Shaping a minibinder to fit a polyketide cyclase

The site on this polyketide cyclase from Pseudomonadota poses a problem of mixed chemistry. Loops rich in methionine, proline and glycine lie beside a helix carrying both hydrophobic and polar side chains, so a binder has to cover greasy surface without leaving polar groups buried and unpaired. The binder here was a helical miniprotein of 64 residues.

Target sequence: MGNMNLKIQRDFDFPIARVWDVLGDFGNIGWGAPGIQVDQIGTGPGMTRRLHMPGMEPIDEVLEAIDHSARRFSYTIPRGMPMPITNYRAEVELESLGDDRCRVHWGAVGDATGDFTGEQAAEILNGAYAQMLDALNAHLSQG

Starting binder sequence: MTPEQEERYEKLKRIMEKVIRRVKRKNPNPSILEIVEELNKEARKYPDISAYELTMFFLHEANQ

Predicted starting complex, target first:
């Protein structure tokens, strides 16, 4: 069994509350998913952000838990995971670095199947998620 | 697929095939990770496409 264990972090030159206003709005992922139709199904824990990618079944990302005071949330991908990974679970948590700076921690685990090792799966996602954090920074810089 | 999704599918496919050809000129037998690294770089050229979408598209096409 190939365990995937992804850990990525990124520092932002923005107050933690501004970054949380974006990340903590789970259904609003357009800043990181340009040109993709996203359906929001429900609100709060259990809600789904459904991403429609061409030629693929929709990806359902389901909010497992959210703690606005700790600025932490977790989610799973029970349907449509586009990589051969089962039991995917991710957690995002913000850490204050003072009044005008913060750090985003993004961790994910899962069981890599098929032709990928857990290390290969993590490396693939790391590249894509690093660019999603670049998109977050660009989004925050515009407003 | 809707017509909009069909158009996007063809755009992603063209980008993917261009990247694969470019990688193969330097290494005729590239690893999956070598291709993904180049896809990530290429995605930066398209404001309407994320590296995540392009990578997932490639992996889906490769596993068909």
């Amino acid at each position: 069994m190939g365990n995937m264990n992804l850990k990525i972090q990124r520092d932002f030159d923005f107050p933690i509350a501004r970054v949380w206003d974006v990340l903590g709005d789970f259904g609003n992922i357009g800043w990181g998913a340009p040109g993709i139709q996203v359906d929001q199904i429900g609100t709060g824990p259990g809600m789904t952000r459904r991403l429609h990618m061409p030629g693929m079944e929709p990806i359902d990302e389901v909010l497992e838990a959210i703690d606005h005071s700790a600025r932490r949330f977790s989610y799973t991908i029970p349907r449509g995971m586009p990589m051969p990974i089962t039991n995917y679970r991710a957690e995002v948590e913000l850490e204050s670095l003072g009044d005008d700076r913060c750090r985003v921690h993004w961790g994910a685990v899962g069981d890599a199947t098929g032709d990928f090792t857990g290390e290969q799966a993590a490396e693939i996602l790391n590249g894509a998620y690093a660019q999603m954090l670049d998109a977050l920074n660009a989004h925050l810089s515009q407003g | 697929m809707t017509p909009e999704q069909e158009e996007r599918y063809e755009k992603l496919k063209r980008i993917m095939e261009k990247v694969i050809r470019r990688v193969k000129r330097k290494n005729p037998n590239p690893s999956i990770l070598e291709i993904v690294e180049e896809l990530n770089k290429e995605a930066r050229k398209y404001p309407d496409i994320s590296a995540y979408e392009l990578t997932m598209f490639f992996l889906h096409e490769a596993n068909q």

No experiment stands behind these structures or binding outcomes; all are computed predictions. Each variant was made from, and compared with, the parent sequence, meaning the best design up to that point.

In the starting model, the binder's first helix lay against the target loop around Pro54, and its second ran along the target helix bearing Ile124 and Gln131. Its third helix presented Tyr52, Glu53, Met56 and Leu59 to a largely hydrophobic surface.

The binder was first altered by changing asparagine 40 to leucine and leucine 59 to arginine. Its predicted grip was greatly loosened. Asn40 had hydrogen-bonded through its backbone to target Gln131, and Leu59 had rested on target Met83 and Phe116, but the variant could not be placed reliably. A charge in that greasy patch was a plausible cause, although neither substitution was tested alone.

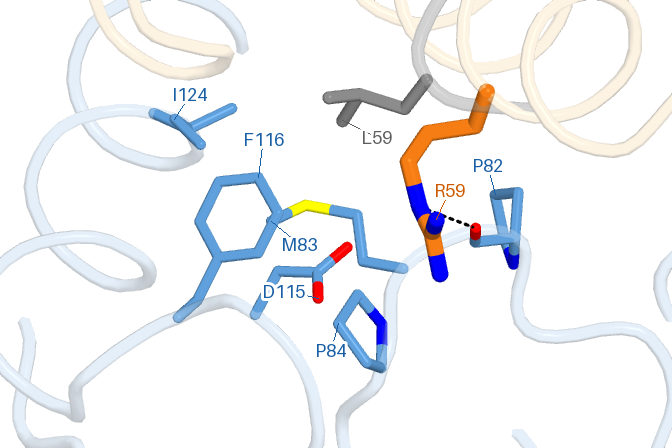
Leucine 59 to arginine, with the old side chain gray, the new one orange and target residues, including Met83 and Phe116, blue. Here and below, any dashes link polar atoms that lie close in one sampled model; only those that persist from model to model count as bonds in the text.

According to the prediction, the variant with glutamate 38 to alanine and arginine 44 to leucine bound better than the parent sequence, and both substitutions were carried forward. In the second helix, position 38 had no stable target contact before or after, while Leu44 lay against target Gln131 as arginine had. Alanine and leucine both suit helices, but the contacts did not explain the gain.

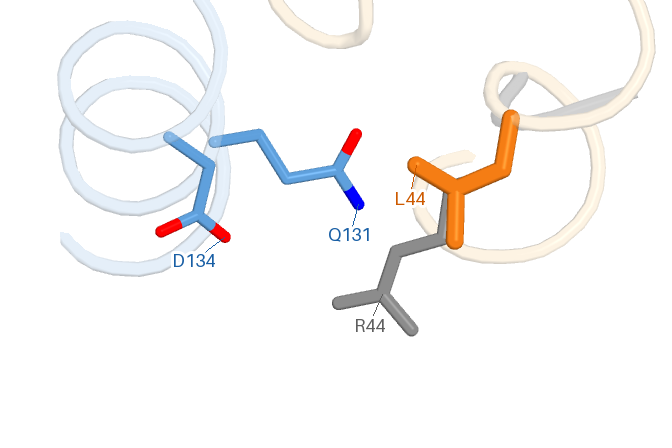
Arginine 44 to leucine, beside target Gln131 and Asp134.

The computed effect of tyrosine 52 to methionine was a reduction in binding. The ring had touched target Met53, Ala128, Tyr129 and Met132, whereas methionine found no lasting partner. A flexible chain apparently could not replace a broad, rigid ring here, even though it was hydrophobic.

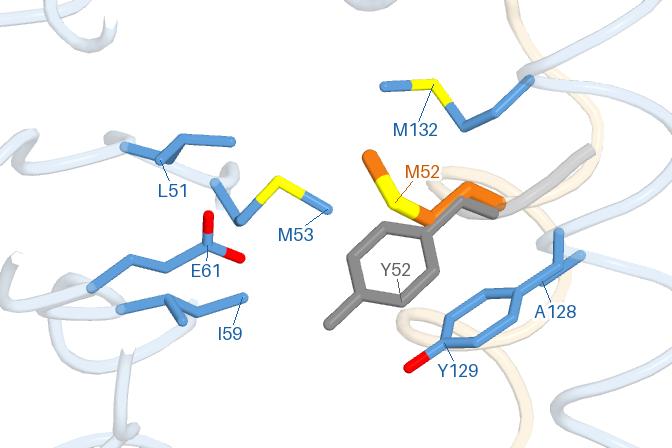
Tyrosine 52 to methionine, among target Met53, Ala128, Tyr129 and Met132.

Changing leucine 33 to lysine and asparagine 40 to serine loosened the modelled grip severely. Leu33 had covered target Glu123 and Ile124, but lysine only grazed Glu123, despite their opposite charges. Ser40 touched target Gln131 without the earlier hydrogen bond. Either loss along the second helix could have mattered.

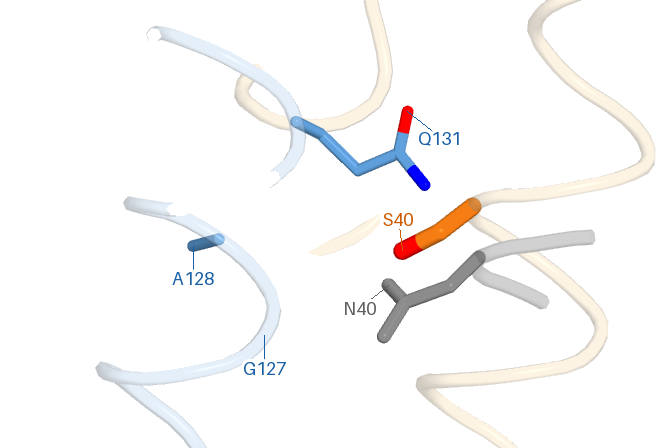
Asparagine 40 to serine, near target Gly127, Ala128 and Gln131.

The variant with tyrosine 52 to valine and phenylalanine 57 to leucine was predicted to bind far worse than the parent sequence. Valine reached target Ala128 and Gln131 but gave up Met53, Tyr129 and Met132, probably because it was too short. Binder position 57 exchanged a faint contact with target Pro54 for one with target Met56.

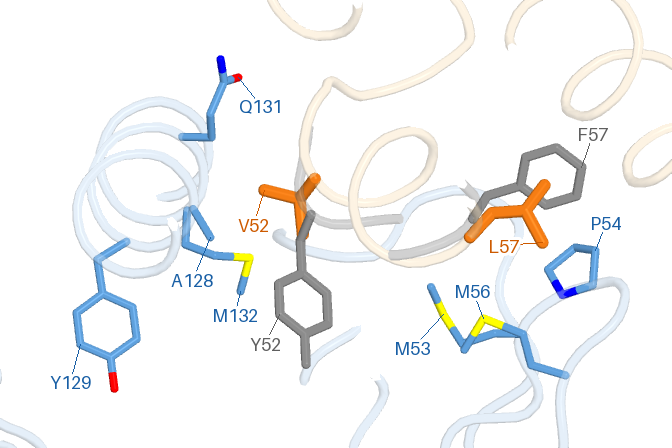
Tyrosine 52 to valine and phenylalanine 57 to leucine, with target Pro54, Met56, Ala128 and Tyr129.

The predicted effect of glutamine 5 to tyrosine with alanine 51 to threonine was a large reduction in binding. Tyr5 sat more fully against target Pro54, and Thr51 added a hydrogen bond to target Gln131. However, binder Arg8 and Asn40 lost their hydrogen bonds to the target, suggesting that the local gains disturbed the wider fit.

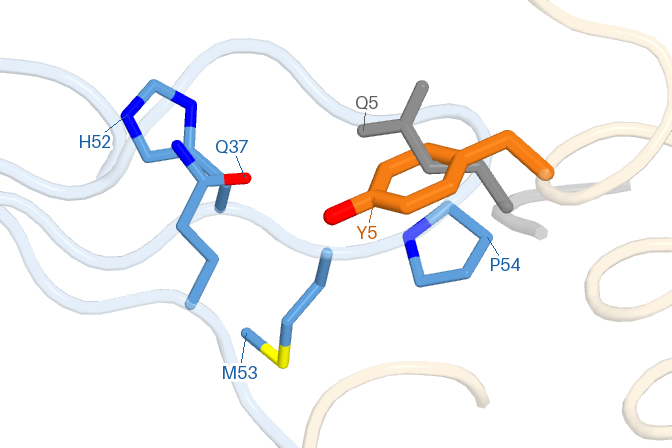
Glutamine 5 to tyrosine, near target Met53 and Pro54.

The binder was altered by changing tyrosine 52 to methionine and asparagine 63 to arginine. Its computed grip was loosened. Arg63 reached from a previously idle position to bond with the backbone of target Pro82, while Met52 kept target Ala128 and Met132 but lost Met53 and Tyr129. The new bond evidently did not make up for the missing ring.

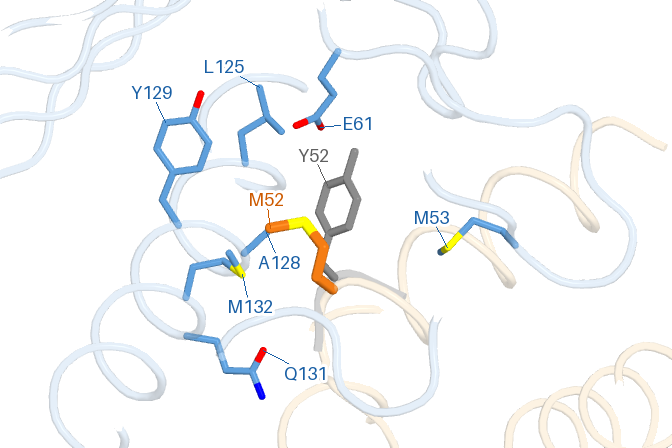
Tyrosine 52 to methionine, with target Ala128, Tyr129 and Met132.

According to the prediction, the variant with leucine 12 to phenylalanine and leucine 44 to valine bound much worse. The leucines had touched target Pro54 and Gln131 respectively, and neither replacement held a contact. Binder Tyr52 also slipped from target Met53 and Tyr129. Since both substitutions preserved hydrophobic character, shape was the likelier problem.

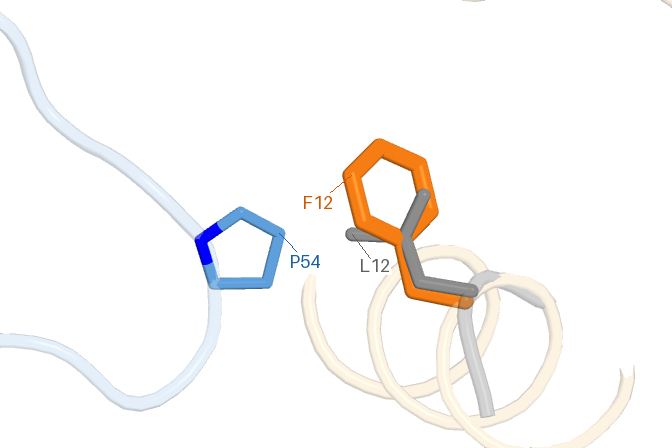
Leucine 12 to phenylalanine, beside target Pro54.

The effect of serine 50 to asparagine on predicted binding was a steep reduction. This binder loop residue had only brushed target Gly32 and Pro34, and asparagine formed a hydrogen bond to the Gly32 backbone. Meanwhile binder Asn40 and Leu44 lost their interactions with target Gln131, and Tyr52 left target Tyr129. The new bond appeared to come at the expense of the fit against the target helix.

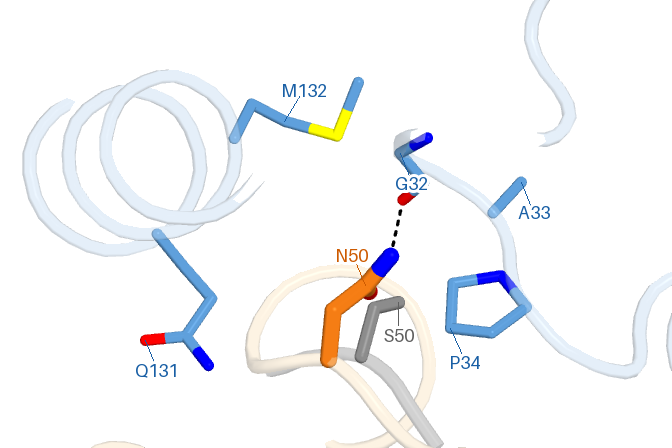
Serine 50 to asparagine, near target Gly32 and Pro34.

Changing glutamate 53 to valine and threonine 55 to alanine greatly weakened the modelled grip. Glu53 had lain against target Ile36 and Met53, and Thr55 had skimmed target Ile124, but no dependable bound arrangement emerged for the variant. Valine's shorter reach and poorer helix-forming tendency may have contributed.

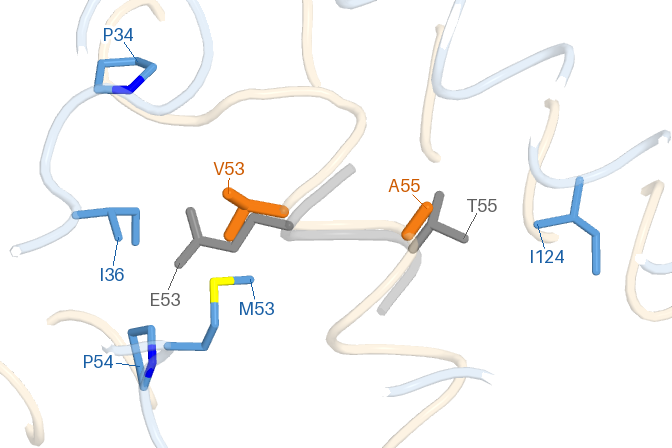
Glutamate 53 to valine and threonine 55 to alanine, with target Ile36, Met53 and Ile124.

The variant with leucine 44 to arginine and tyrosine 52 to aspartate was computed to bind far worse than the parent sequence. Arg44 did not maintain leucine's contact with target Gln131, and of the ring's target partners Asp52 retained only Ala128. A small carboxylate is costly to strip of water and was probably ill suited to this hydrophobic surface.

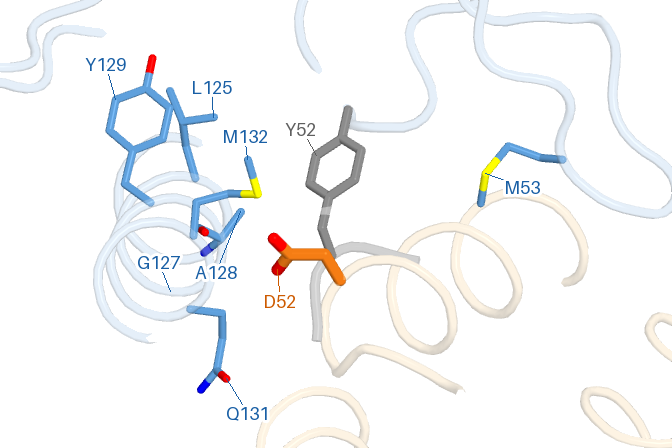
Tyrosine 52 to aspartate, among target Ala128, Tyr129 and Met132.

The predicted effect of asparagine 40 to glutamine with tyrosine 52 to phenylalanine was an improvement, and both joined the parent sequence. Longer by a methylene group, Gln40 kept the backbone bond to target Gln131 while bonding to the backbone of target Ile124 and lying over Gly127. Phe52 retained target Ala128, Tyr129 and Met132 and traded Met53 for Ile59. Extra reach and a less polar ring may each have helped, but their shares could not be separated.

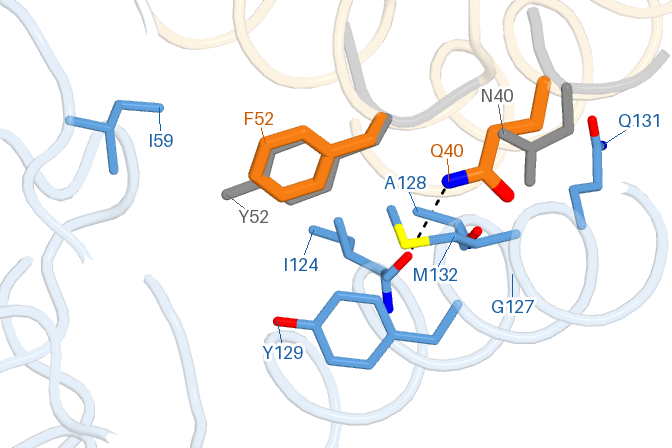
Tyrosine 52 to phenylalanine and asparagine 40 to glutamine, with target Ile59, Ile124, Tyr129 and Gln131.

The binder was altered by changing tyrosine 9 to tryptophan and glutamine 40 to arginine. Its expected grip was sharply loosened. Trp9 kept target Pro54 but lost Gly55, while Arg40 bonded to the backbone of target Glu123 as well as Ile124. Elsewhere, binder Leu44, Phe52 and Leu59 parted from target Gln131, Tyr129 and Met83 respectively, perhaps because the bulkier residues shifted the binder.

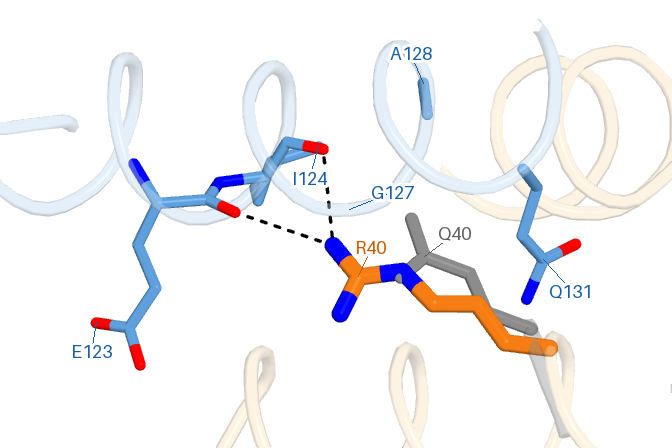
Glutamine 40 to arginine, beside target Glu123, Ile124 and Gln131.

According to the prediction, the variant with glutamine 40 to asparagine and methionine 56 to arginine bound much worse. Asn40 no longer reached target Ile124 or Gly127. Binder Met56 had nestled among target Met53, Pro82 and Met83, and arginine gave up Met83 while bonding to the backbones of target Glu57 and Gly80. Those bonds may not have repaid the cost of placing a charge among nonpolar residues.

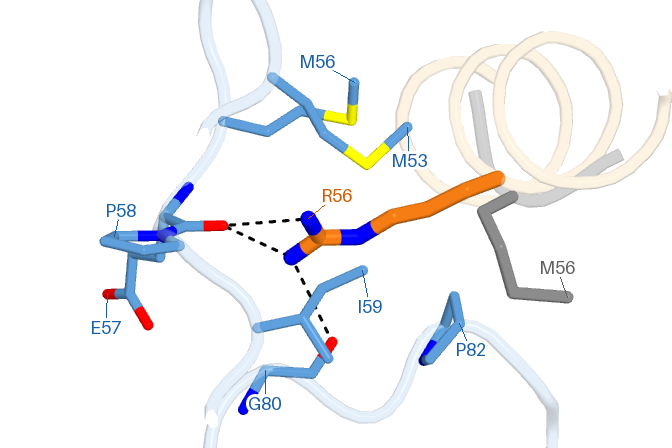
Binder methionine 56 to arginine, among target Met53, Glu57, Gly80 and Pro82.

The computed effect of glutamate 53 to arginine was a large reduction in binding. Glutamate had rested against target Ile36 and Met53, and with arginine the binder had no reliable placement. This lone substitution showed that the position was sensitive, but glutamate had shown no salt bridge, so the contacts left open whether size or charge was responsible.

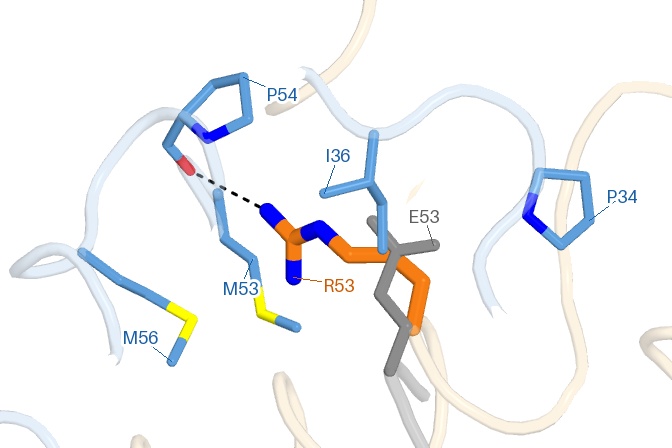
Glutamate 53 to arginine, near target Ile36 and Met53.

Changing glutamine 40 to asparagine and threonine 55 to isoleucine greatly loosened the predicted grip. Asn40 gained a bond to target Gln131 but lost the one to the Ile124 backbone. Ile55 only skimmed target Ile124 and Ala128, adding little over threonine, and binder Phe52 lost target Tyr129. The result was consistent with a benefit from glutamine's reach, without isolating it.

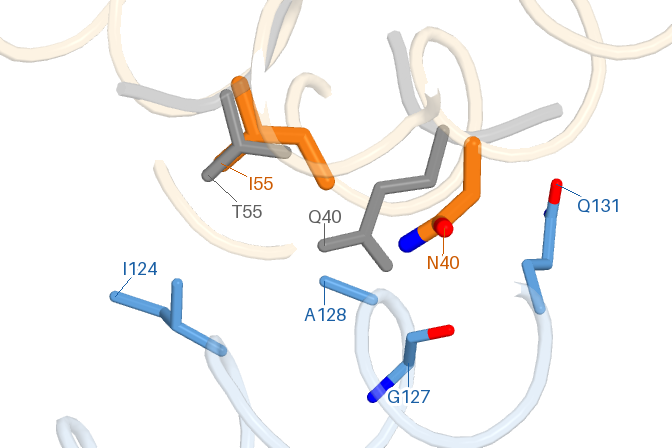
Glutamine 40 to asparagine and threonine 55 to isoleucine, with target Ile124, Ala128 and Gln131.

The leucine 59 to phenylalanine variant was predicted to bind better than the parent sequence, and took its place. The ring kept leucine's contacts with target Met83, Phe116 and Ile124 and extended to Pro82 and Pro84. Aromatic faces sit well against proline rings, which plausibly explained the gain. It came despite binder Arg8 losing its bond to target Pro34 and binder Glu37 approaching the like-charged target Glu123. Binder Phe52 also moved from target Ile59 and Ala128 toward Leu51.

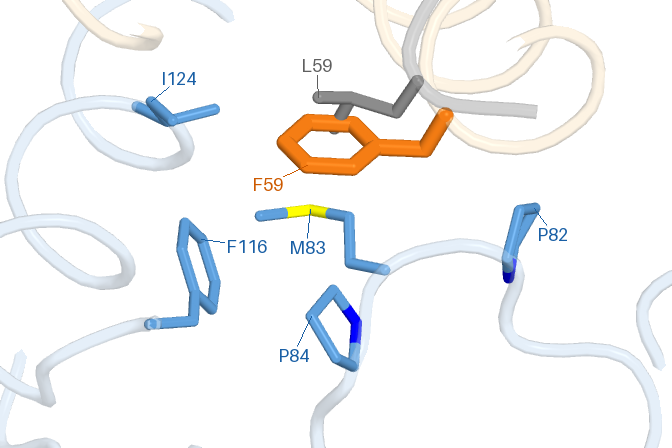
Leucine 59 to phenylalanine, among target Pro82, Met83, Pro84, Phe116 and Ile124.

The modelled effect of phenylalanine 52 to histidine with phenylalanine 59 to asparagine was a severe reduction in binding. Phe52 had engaged target Leu51, Tyr129 and Met132, and Phe59 the patch around target Met83, but the variant gave no trustworthy complex. Making both positions polar probably removed much of the hydrophobic burial holding the proteins together.

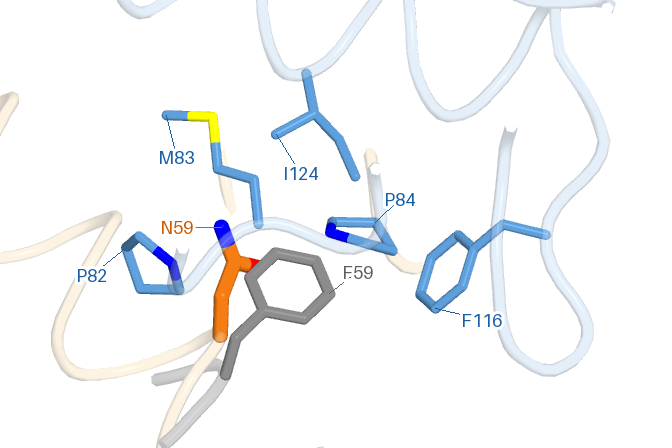
Phenylalanine 59 to asparagine, with target Pro82, Met83 and Phe116.

The binder was altered by changing leucine 33 to phenylalanine and phenylalanine 59 to histidine. Its predicted grip was greatly loosened. Phe33 met the same target residues as leucine, namely Gln120, Glu123 and Ile124. His59 held target Met83 and Phe116 but lost Pro82, Pro84 and Ile124, and binder Phe52 left target Tyr129 and Met132. A smaller, more polar ring seemed a poor match at position 59, though Phe33 could have contributed.

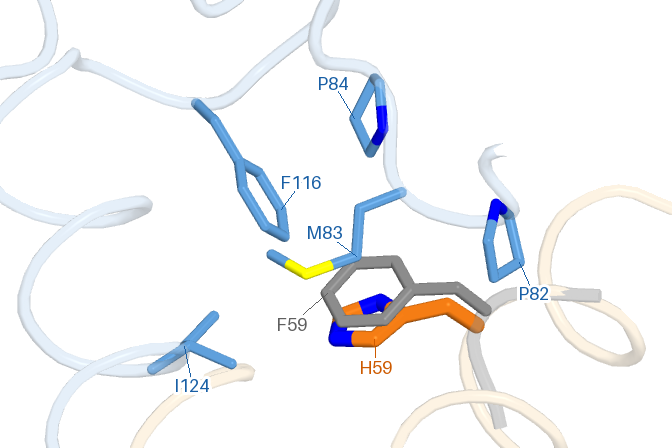
Phenylalanine 59 to histidine, with target Met83, Pro84, Phe116 and Ile124.

The best design overall combined glutamate 38 to alanine, asparagine 40 to glutamine, arginine 44 to leucine, tyrosine 52 to phenylalanine and leucine 59 to phenylalanine. It was predicted to bind far better than the starting design, with a confidently modelled interface.

Final binder sequence: MTPEQEERYEKLKRIMEKVIRRVKRKNPNPSILEIVEALQKEALKYPDISAFELTMFFFHEANQ

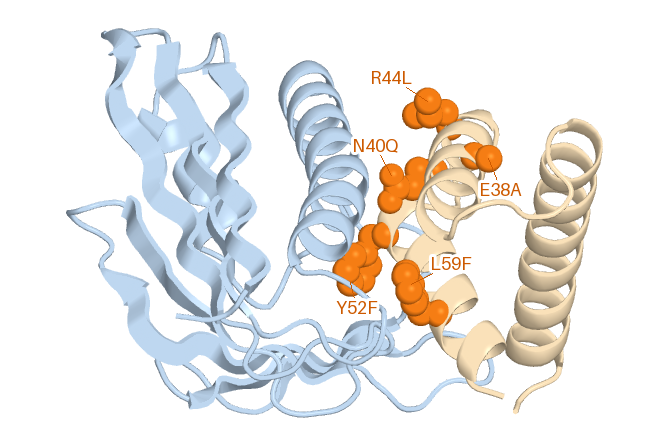
The whole final complex, with the target pale blue, the binder pale orange and side chains that differ from the start as orange spheres.

The predictions favored a binder whose third helix carried a hydrophobic face: phenylalanine at 52 against target Leu51, Tyr129 and Met132, methionine at 56 against target Met53 and the loop around Pro82, and phenylalanine at 59 spanning that loop, Phe116 and Ile124. Beside these, they favored keeping binder Glu53. On the second helix they preferred leucines at 33 and 44 and a neutral glutamine at 40, long enough to reach the backbone of target Ile124. On the first, Tyr9 and Leu12 remained as cover for target Pro54.

The predictions disfavored smaller or flexible replacements for the ring at binder position 52, along with variants that put charged or strongly polar side chains at 33, 52, 56 or 59, although much of that evidence came from paired substitutions. They also tended to disfavor new hydrogen bonds gained while established contacts with target Tyr129 and Gln131 slipped away.